Side-chain substitutions in a nanobody directed at an SRPBCC family protein

A surface that mixes nonpolar and charged side chains poses a double problem: a binder has to cover the nonpolar groups without stranding the charges away from water. One such site, formed by helix, strand and loop residues, lies on an SRPBCC family protein from Aquimarina algiphila. The structures and effects described here come from computation, and none has been checked by experiment.

Target sequence, possibly one domain of the protein: MISIKQTFYLDHNIKDVYEFVNDPVNEVSWVSSVKKVEQMVDDQLRLQYDFLGRKETFVMQISTEAFHLRNYKSVEGAFPMKGQQSFESIKNGKATKFDWYFEMDPGKYFGLIPLMIIKKATEKVMKKDGTNLNKLISQSMMSV

Starting nanobody (VHH), 112 residues: EVQLVESGGGLVQAGGSLRLSCVASGISVSEAFLAWYRQPPGNERDWVATIYEDFIMYADSVKGRFTVSRDNAKNTLYLQMNSLEPEDTATYYCWDLIDNIWGQGTLVTVSS

Predicted starting complex, target first:
């Protein structure tokens, strides 16, 4: 089992950050391992992942506390995975502390890749994805 | 547009040494998540070593004998193989794990 927690400080108010992260349309733009997203009934998303030479489709159950938490948990897919995204308003509402927790139990799904290497690769990708949020949210606000 | 090209393979006697090179284009080896794998004849690819920034990890079967390194100016990843054994005979590949790009491989044959 692999677990990762990372913190990002974003230069956007909590409403803008939460709404960007929680909008399924944006999943493909900021989560680099996700190549396709389809919104399903009952707050579920069908996600097509491409990571470490493996392509896999997951169905994720989403649950939220608006402007506080977004949870996701696999209900279909090759292995269990889940995450929690936490949002805290900081700097008098001018910025957001974004905490991203992720875990997965891939077993032998990635075959010959040692678990430590899978963890390090996931950390690198999550760090890049979370760091890119600042720019991507700014770009979405510039669109009409 | 990421490309990896291995070289340096050849025939070597047991106990000998070889240095393999993997020249990258389209990525920087200083920032990339890179690995060496090998495929023995008639077998699946086996993990050999991984390097990412200051993180380096080796398979138990090669630890102490193989060393991975980079030359950022030449954008090249190296695998220094010492104390070679016949069991090290394989085609060696470099792999960009994040972009899922493999090189073409270079054959190493270790004779007894």
């Amino acid at each position: 089992m692999i677990s990762i927690k990372q913190t990002f400080y974003l230069d956007h108010n909590i409403k803008d950050v939460y709404e960007f992260v929680n909008d399924p349309v944006n999943e493909v733009s900021w989560v680099s391992s996700v190549k396709k997203v389809e919104q399903m009934v009952d707050d579920q998303l069908r996600l097509q992942y491409d990571f470490l030479g493996r392509k896999e489709t997951f169905v994720m159950q989403i649950s939220t506390e608006a402007f506080h938490l977004r949870n996701y948990k696999s209900v279909e897919g090759a292995f269990p995975m889940k995450g929690q995204q936490s949002f805290e308003s900081i700097k008098n509402g001018k910025a957001t502390k974004f905490d991203w927790y992720f875990e997965m139990d891939p077993g032998k799904y990635f075959g010959l890749i040692p678990l430590m290497i899978i963890k390090k690769a996931t950390e690198k990708v999550m760090k890049k994805d979370g760091t890119n949020l600042n720019k991507l949210i700014s770009q979405s606000m510039m669109s009409v | 547009e990421v490309q990896l090209v291995e070289s340096g393979g050849g025939l070597v006697q047991a106990g000998g040494s070889l240095r393999l090179s993997c020249v990258a284009s389209g990525i920087s080896v200083s920032e990339a998540f890179l690995a060496w794998y090998r495929q023995p004849p008639g077998n699946e690819r086996d993990w050999v070593a991984t390097i990412y920034e200051d993180f380096i990890m080796y398979a138990d079967s090669v630890k102490g004998r193989f060393t991975v390194s980079r030359d950022n100016a030449k954008n090249t990843l190296y695998l220094q193989m010492n104390s070679l054994e016949p069991e090290d005979t394989a085609t060696y590949y470099c792999w960009d794990l994040i972009d899922n790009i493999w090189g073409q491989g270079t054959l190493v044959t270790v004779s007894s």

Numbering is sequential along each chain, without an antibody scheme. Initially, the binder's Phe33, Tyr52, Phe55 and Ile98 lie along the target's helix, within the stretch from Met116 to Val125, while its Trp95, Leu97 and Asn100 meet the target's loop at Leu52 and Gly53. Each step modifies the current lead, the highest-ranked design so far, and all substitutions are in the binder.

The first step, W95M in CDR3, is predicted to boost binding greatly. Tryptophan rests against the target's Leu52 and Ile113, whereas methionine only grazes Gly53. Although a few contacts are lost elsewhere, the binder's framework engages further: Tyr37 hydrogen-bonds to the backbone of the target's Leu52, Arg45 makes a backbone hydrogen bond with Arg54, and Trp47 reaches Leu112. Removing the bulky ring may let the framework settle closer. This variant becomes the current lead.

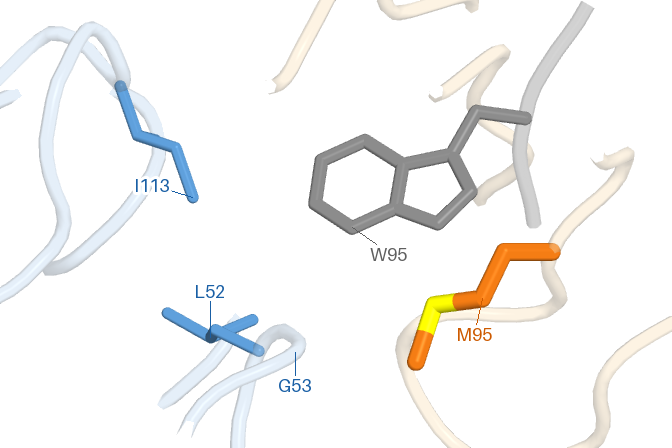
W95M near the target's Leu52, Gly53 and Ile113, with the old side chain gray, the new one orange and target residues blue. These views use one predicted model apiece and draw its polar contacts as dashes; the discussion ignores those that don't recur across predictions.

With F33L in CDR1, the design ranks far lower. Phenylalanine covers the target's Ile117, Lys120 and Ala121, and the leucine variant yields no reliable model of the complex. In this background the ring may be needed to cover the helix.

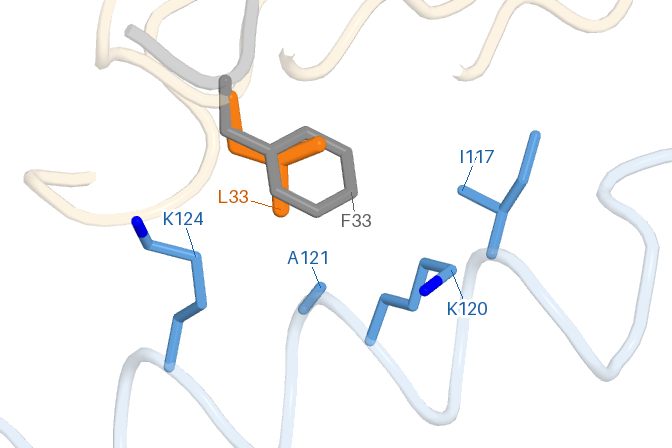
F33L with the target's Ile117, Lys120, Ala121 and Lys124.

L97E in CDR3 has a strongly negative predicted effect. Leucine lies against the target's Leu52, and with glutamate no binding mode can be assigned with confidence. A carboxylate is probably costly to bury against this nonpolar neighbor.

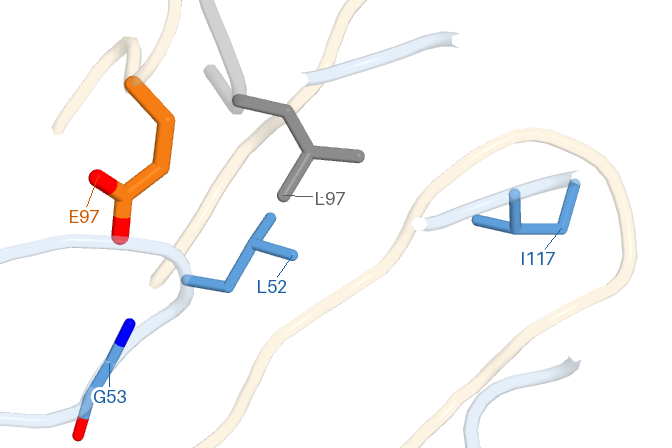
L97E with the target's Leu52, Gly53 and Ile117.

The CDR3 pair I98S/D99N sharply reduces predicted binding and leaves the docking uncertain. It removes both the isoleucine that contacts the target's Ala121, Lys124 and Val125 and the charge that forms a salt bridge with Lys128. Either loss could be responsible.

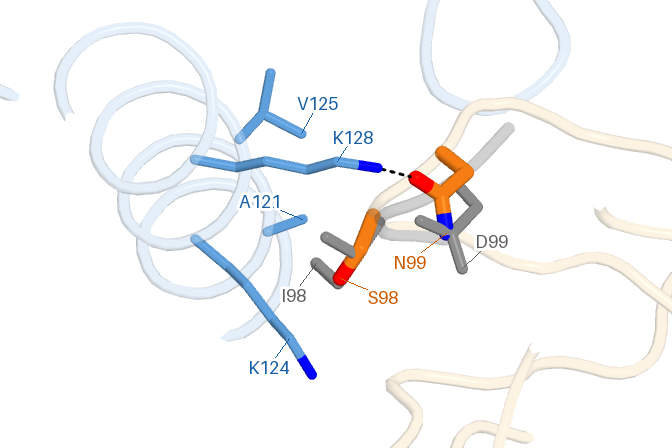
I98S/D99N with the target's Ala121, Lys124, Val125 and Lys128.

I98V ranks higher. Valine, one carbon smaller, gives up the target's Ala121 but retains Lys124 and Val125. The binder's Tyr37 loses its hydrogen bond, while its Asp46 now touches the target's Leu112 and hydrogen-bonds to its backbone. A compact nonpolar group may seat more easily against the helix. The current lead now carries W95M/I98V.

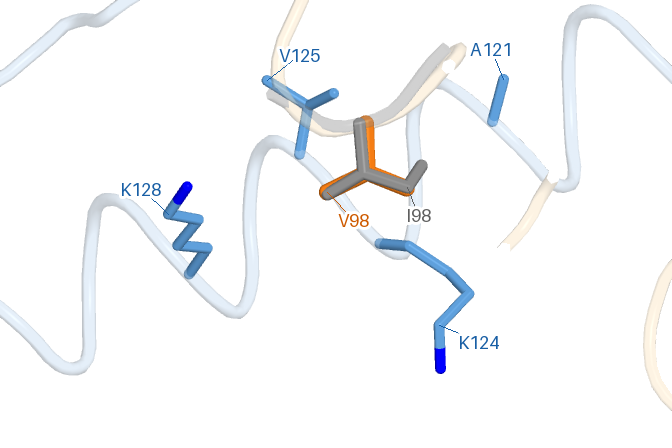
I98V with the target's Ala121, Lys124, Val125 and Lys128.

For M57G/M95W, predicted binding is greatly reduced, and no dependable complex emerges. Glycine removes the CDR2 side chain that spans the target's Pro114, Met116 and Ile117, while tryptophan restores bulk where methionine only brushes Leu52 and Gly53. The first step already disfavors tryptophan, so the separate cost of glycine is unknown.

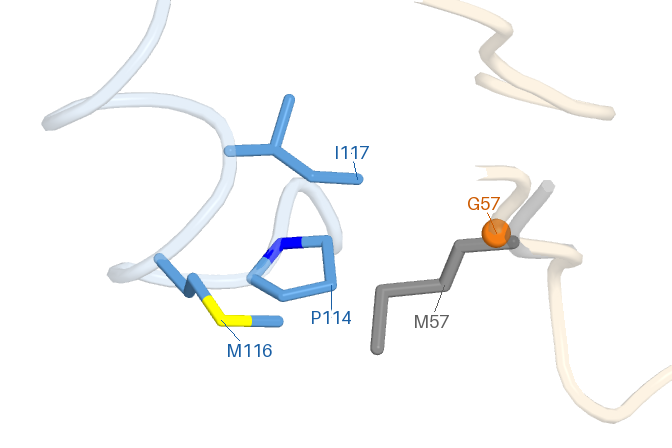
M57G with the target's Pro114, Met116 and Ile117.

F55Y in CDR2 is predicted to diminish binding. Phenylalanine contacts the target's Met116 and Ile117; tyrosine keeps Met116 but trades Ile117 for Lys120, and the binder's Asp46 releases the target's Leu112. The hydroxyl may draw the ring away from the nonpolar patch.

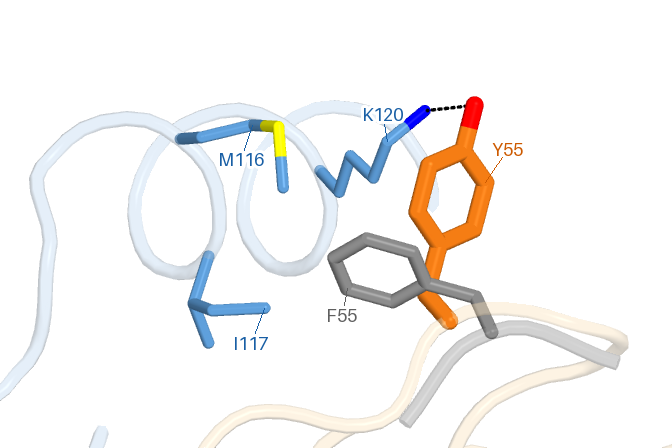
F55Y with the target's Met116, Ile117 and Lys120.

F33L/Y52D, spanning CDR1 and CDR2, improves predicted binding. Leucine loses the target's Ile117 but keeps Lys120, Ala121 and Lys124. At binder position 52, tyrosine's packing and hydrogen bond with Lys124 give way to a salt bridge between aspartate and Lys120. The binder's Asp54 and Phe55 also engage that lysine, and its Trp47 gains Ile117. F33L fared badly earlier, so its acceptance may depend on Y52D, on the intervening I98V, or on both. The pair joins the current lead.

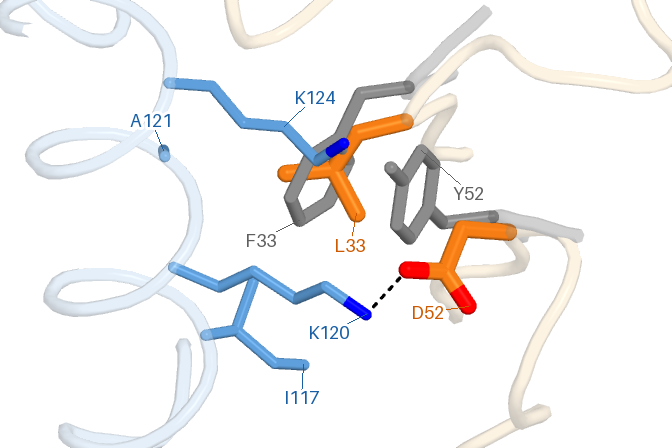
F33L/Y52D with the target's Ile117, Lys120, Ala121 and Lys124.

The predicted effect of N100V in CDR3 is negative. Asparagine hydrogen-bonds to the backbone of the target's Asp50, Leu52 and Gly53, makes a further hydrogen bond to Asp50, and lies against Asp50 and Phe51. Valine has no amide to supply these bonds and makes only glancing contact, which probably explains the decline. The binder's Asp46 also loses the target's Leu112.

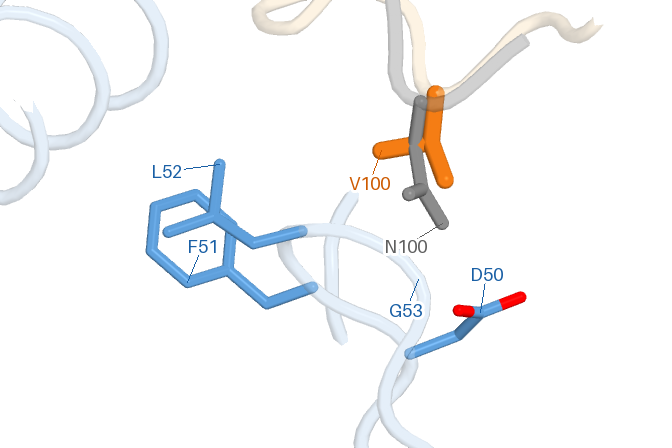
N100V with the target's Asp50, Phe51, Leu52 and Gly53.

N100L ranks lower than the current lead. Leucine reaches the target's Ser32, Ser33, Phe51 and Val125, but forfeits the asparagine's hydrogen bonds. Elsewhere, the binder's Tyr37 and Arg45 gain contacts as its Asp46 and Met95 lose theirs. Nonpolar packing apparently does not make up for the polar network.

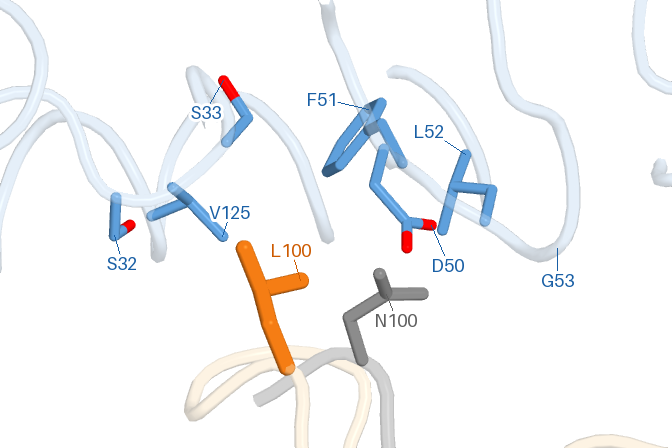
N100L with the target's Ser32, Ser33, Asp50, Phe51, Leu52, Gly53 and Val125.

F55N/N100W is predicted to diminish binding severely. Asparagine at 55 holds no lasting contact where phenylalanine met the target's Met116, Ile117 and Lys120. Tryptophan at 100 lies against the target's Phe51, Leu52 and Val125 without the former hydrogen bonds, and the binder's Asp54 loses its salt bridge. Both substitutions plausibly contribute, but neither is tested alone.

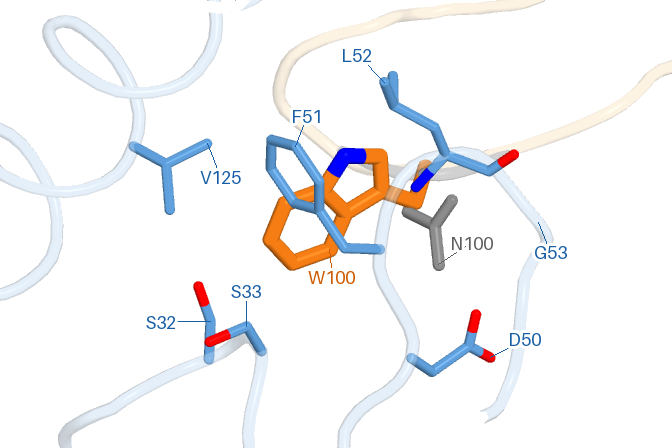
N100W with the target's Ser32, Ser33, Asp50, Phe51, Leu52, Gly53 and Val125.

T50M/V98D ranks much lower, with no trustworthy placement of the binder. Methionine lengthens a CDR2 side chain that already touches the target's Ile117, and aspartate puts a charge where valine meets Lys124 and Val125. This step cannot distinguish crowding from charge burial.

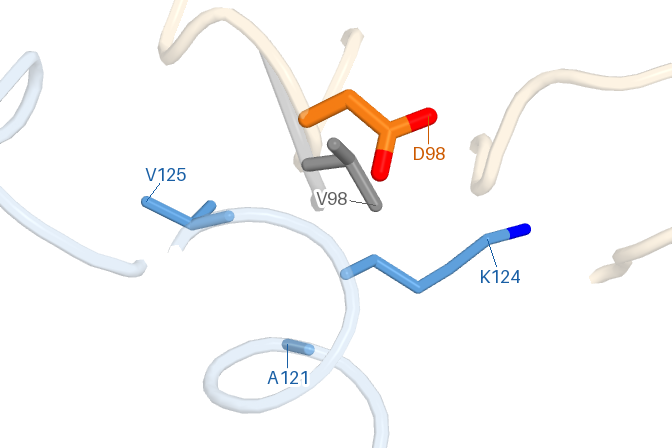
V98D with the target's Ala121, Lys124 and Val125.

Predicted binding is markedly reduced by L97W. Tryptophan keeps leucine's contacts with the target's Leu52 and Ile113 and adds Ile117 and Ala121. The binder's Tyr37 regains its hydrogen bond, but its Asp46 and Trp47 lose the target's Leu112 and Ile117, respectively. The large ring may wedge the partners apart despite touching more residues.

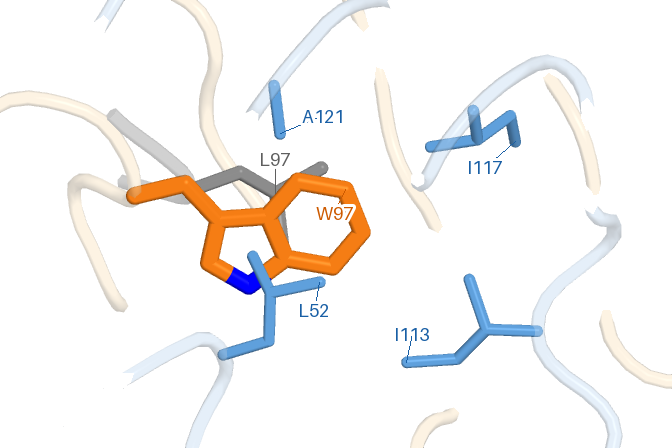
L97W with the target's Leu52, Ile113, Ile117 and Ala121.

V98D alone has a large negative predicted effect. Aspartate forms a salt bridge with the target's Lys124 but abandons Val125. Some contacts appear elsewhere, yet CDR2 loosens: Asp54 and Phe55 lose the target's Lys120, and Met57 loses Met116. The ion pair seems a poor exchange for nonpolar contact. This substitution could account for the poor result with T50M/V98D, leaving the effect of T50M unresolved.

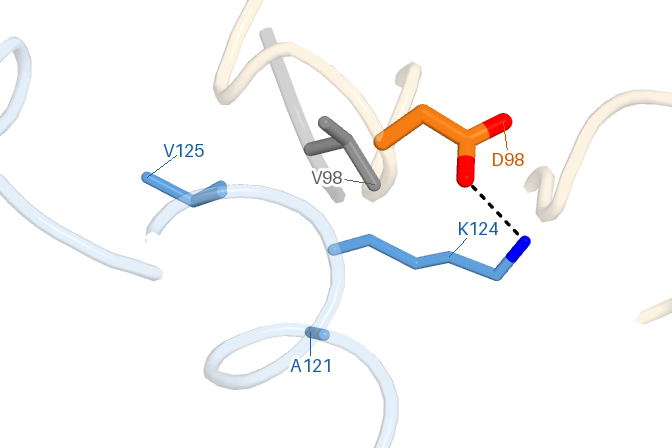
V98D, made alone, with the target's Ala121, Lys124 and Val125.

D52T/D99Q leaves predicted binding essentially unchanged. Threonine touches the target's Lys120 without aspartate's salt bridge, and glutamine trades the salt bridge with Lys128 for a faint contact. The binder's Glu53 now pairs with Lys120, perhaps compensating, while its Trp47 loses Ile117. The current lead is retained.

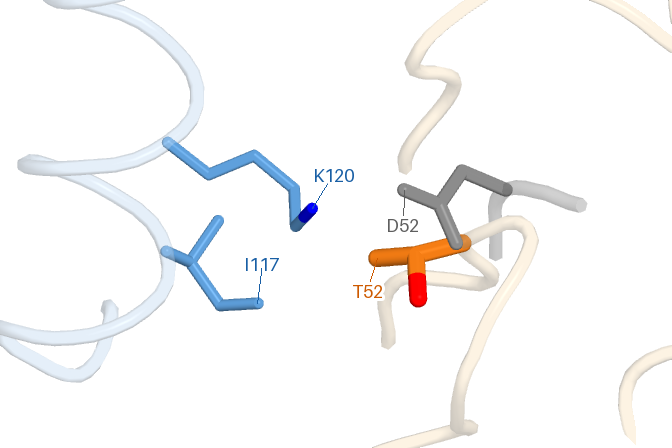
D52T with the target's Ile117 and Lys120.

The best design overall is therefore F33L/Y52D/W95M/I98V, which ranks far higher than the start and has a confidently modelled interface.

Final sequence: EVQLVESGGGLVQAGGSLRLSCVASGISVSEALLAWYRQPPGNERDWVATIDEDFIMYADSVKGRFTVSRDNAKNTLYLQMNSLEPEDTATYYCMDLVDNIWGQGTLVTVSS

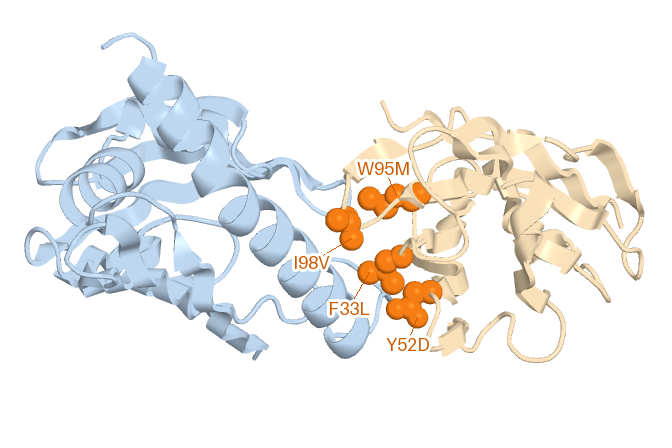
The final complex, with the target pale blue, the binder pale orange and side chains that differ from the start as orange spheres.

The predictions favor a nonpolar center with well-placed polar groups around it. The binder's Trp47, Phe55 and Met57 together cover the target's nonpolar residues from Leu112 to Ile117, with phenylalanine preferred to tyrosine at 55. In CDR3, the favored side chains are a flexible methionine at 95, a medium-sized leucine at 97, a small nonpolar valine at 98, and an asparagine at 100 that hydrogen-bonds to the target's backbone at Asp50, Leu52 and Gly53. Acidic CDR2 residues suit the target's Lys120, although the salt bridges from Asp52 and Asp99 appear jointly replaceable. Leucine at 33 is supported only alongside Asp52 and Val98. The models argue against tryptophan at 95 or 97, acidic side chains at 97 or 98, and nonpolar replacements at 100.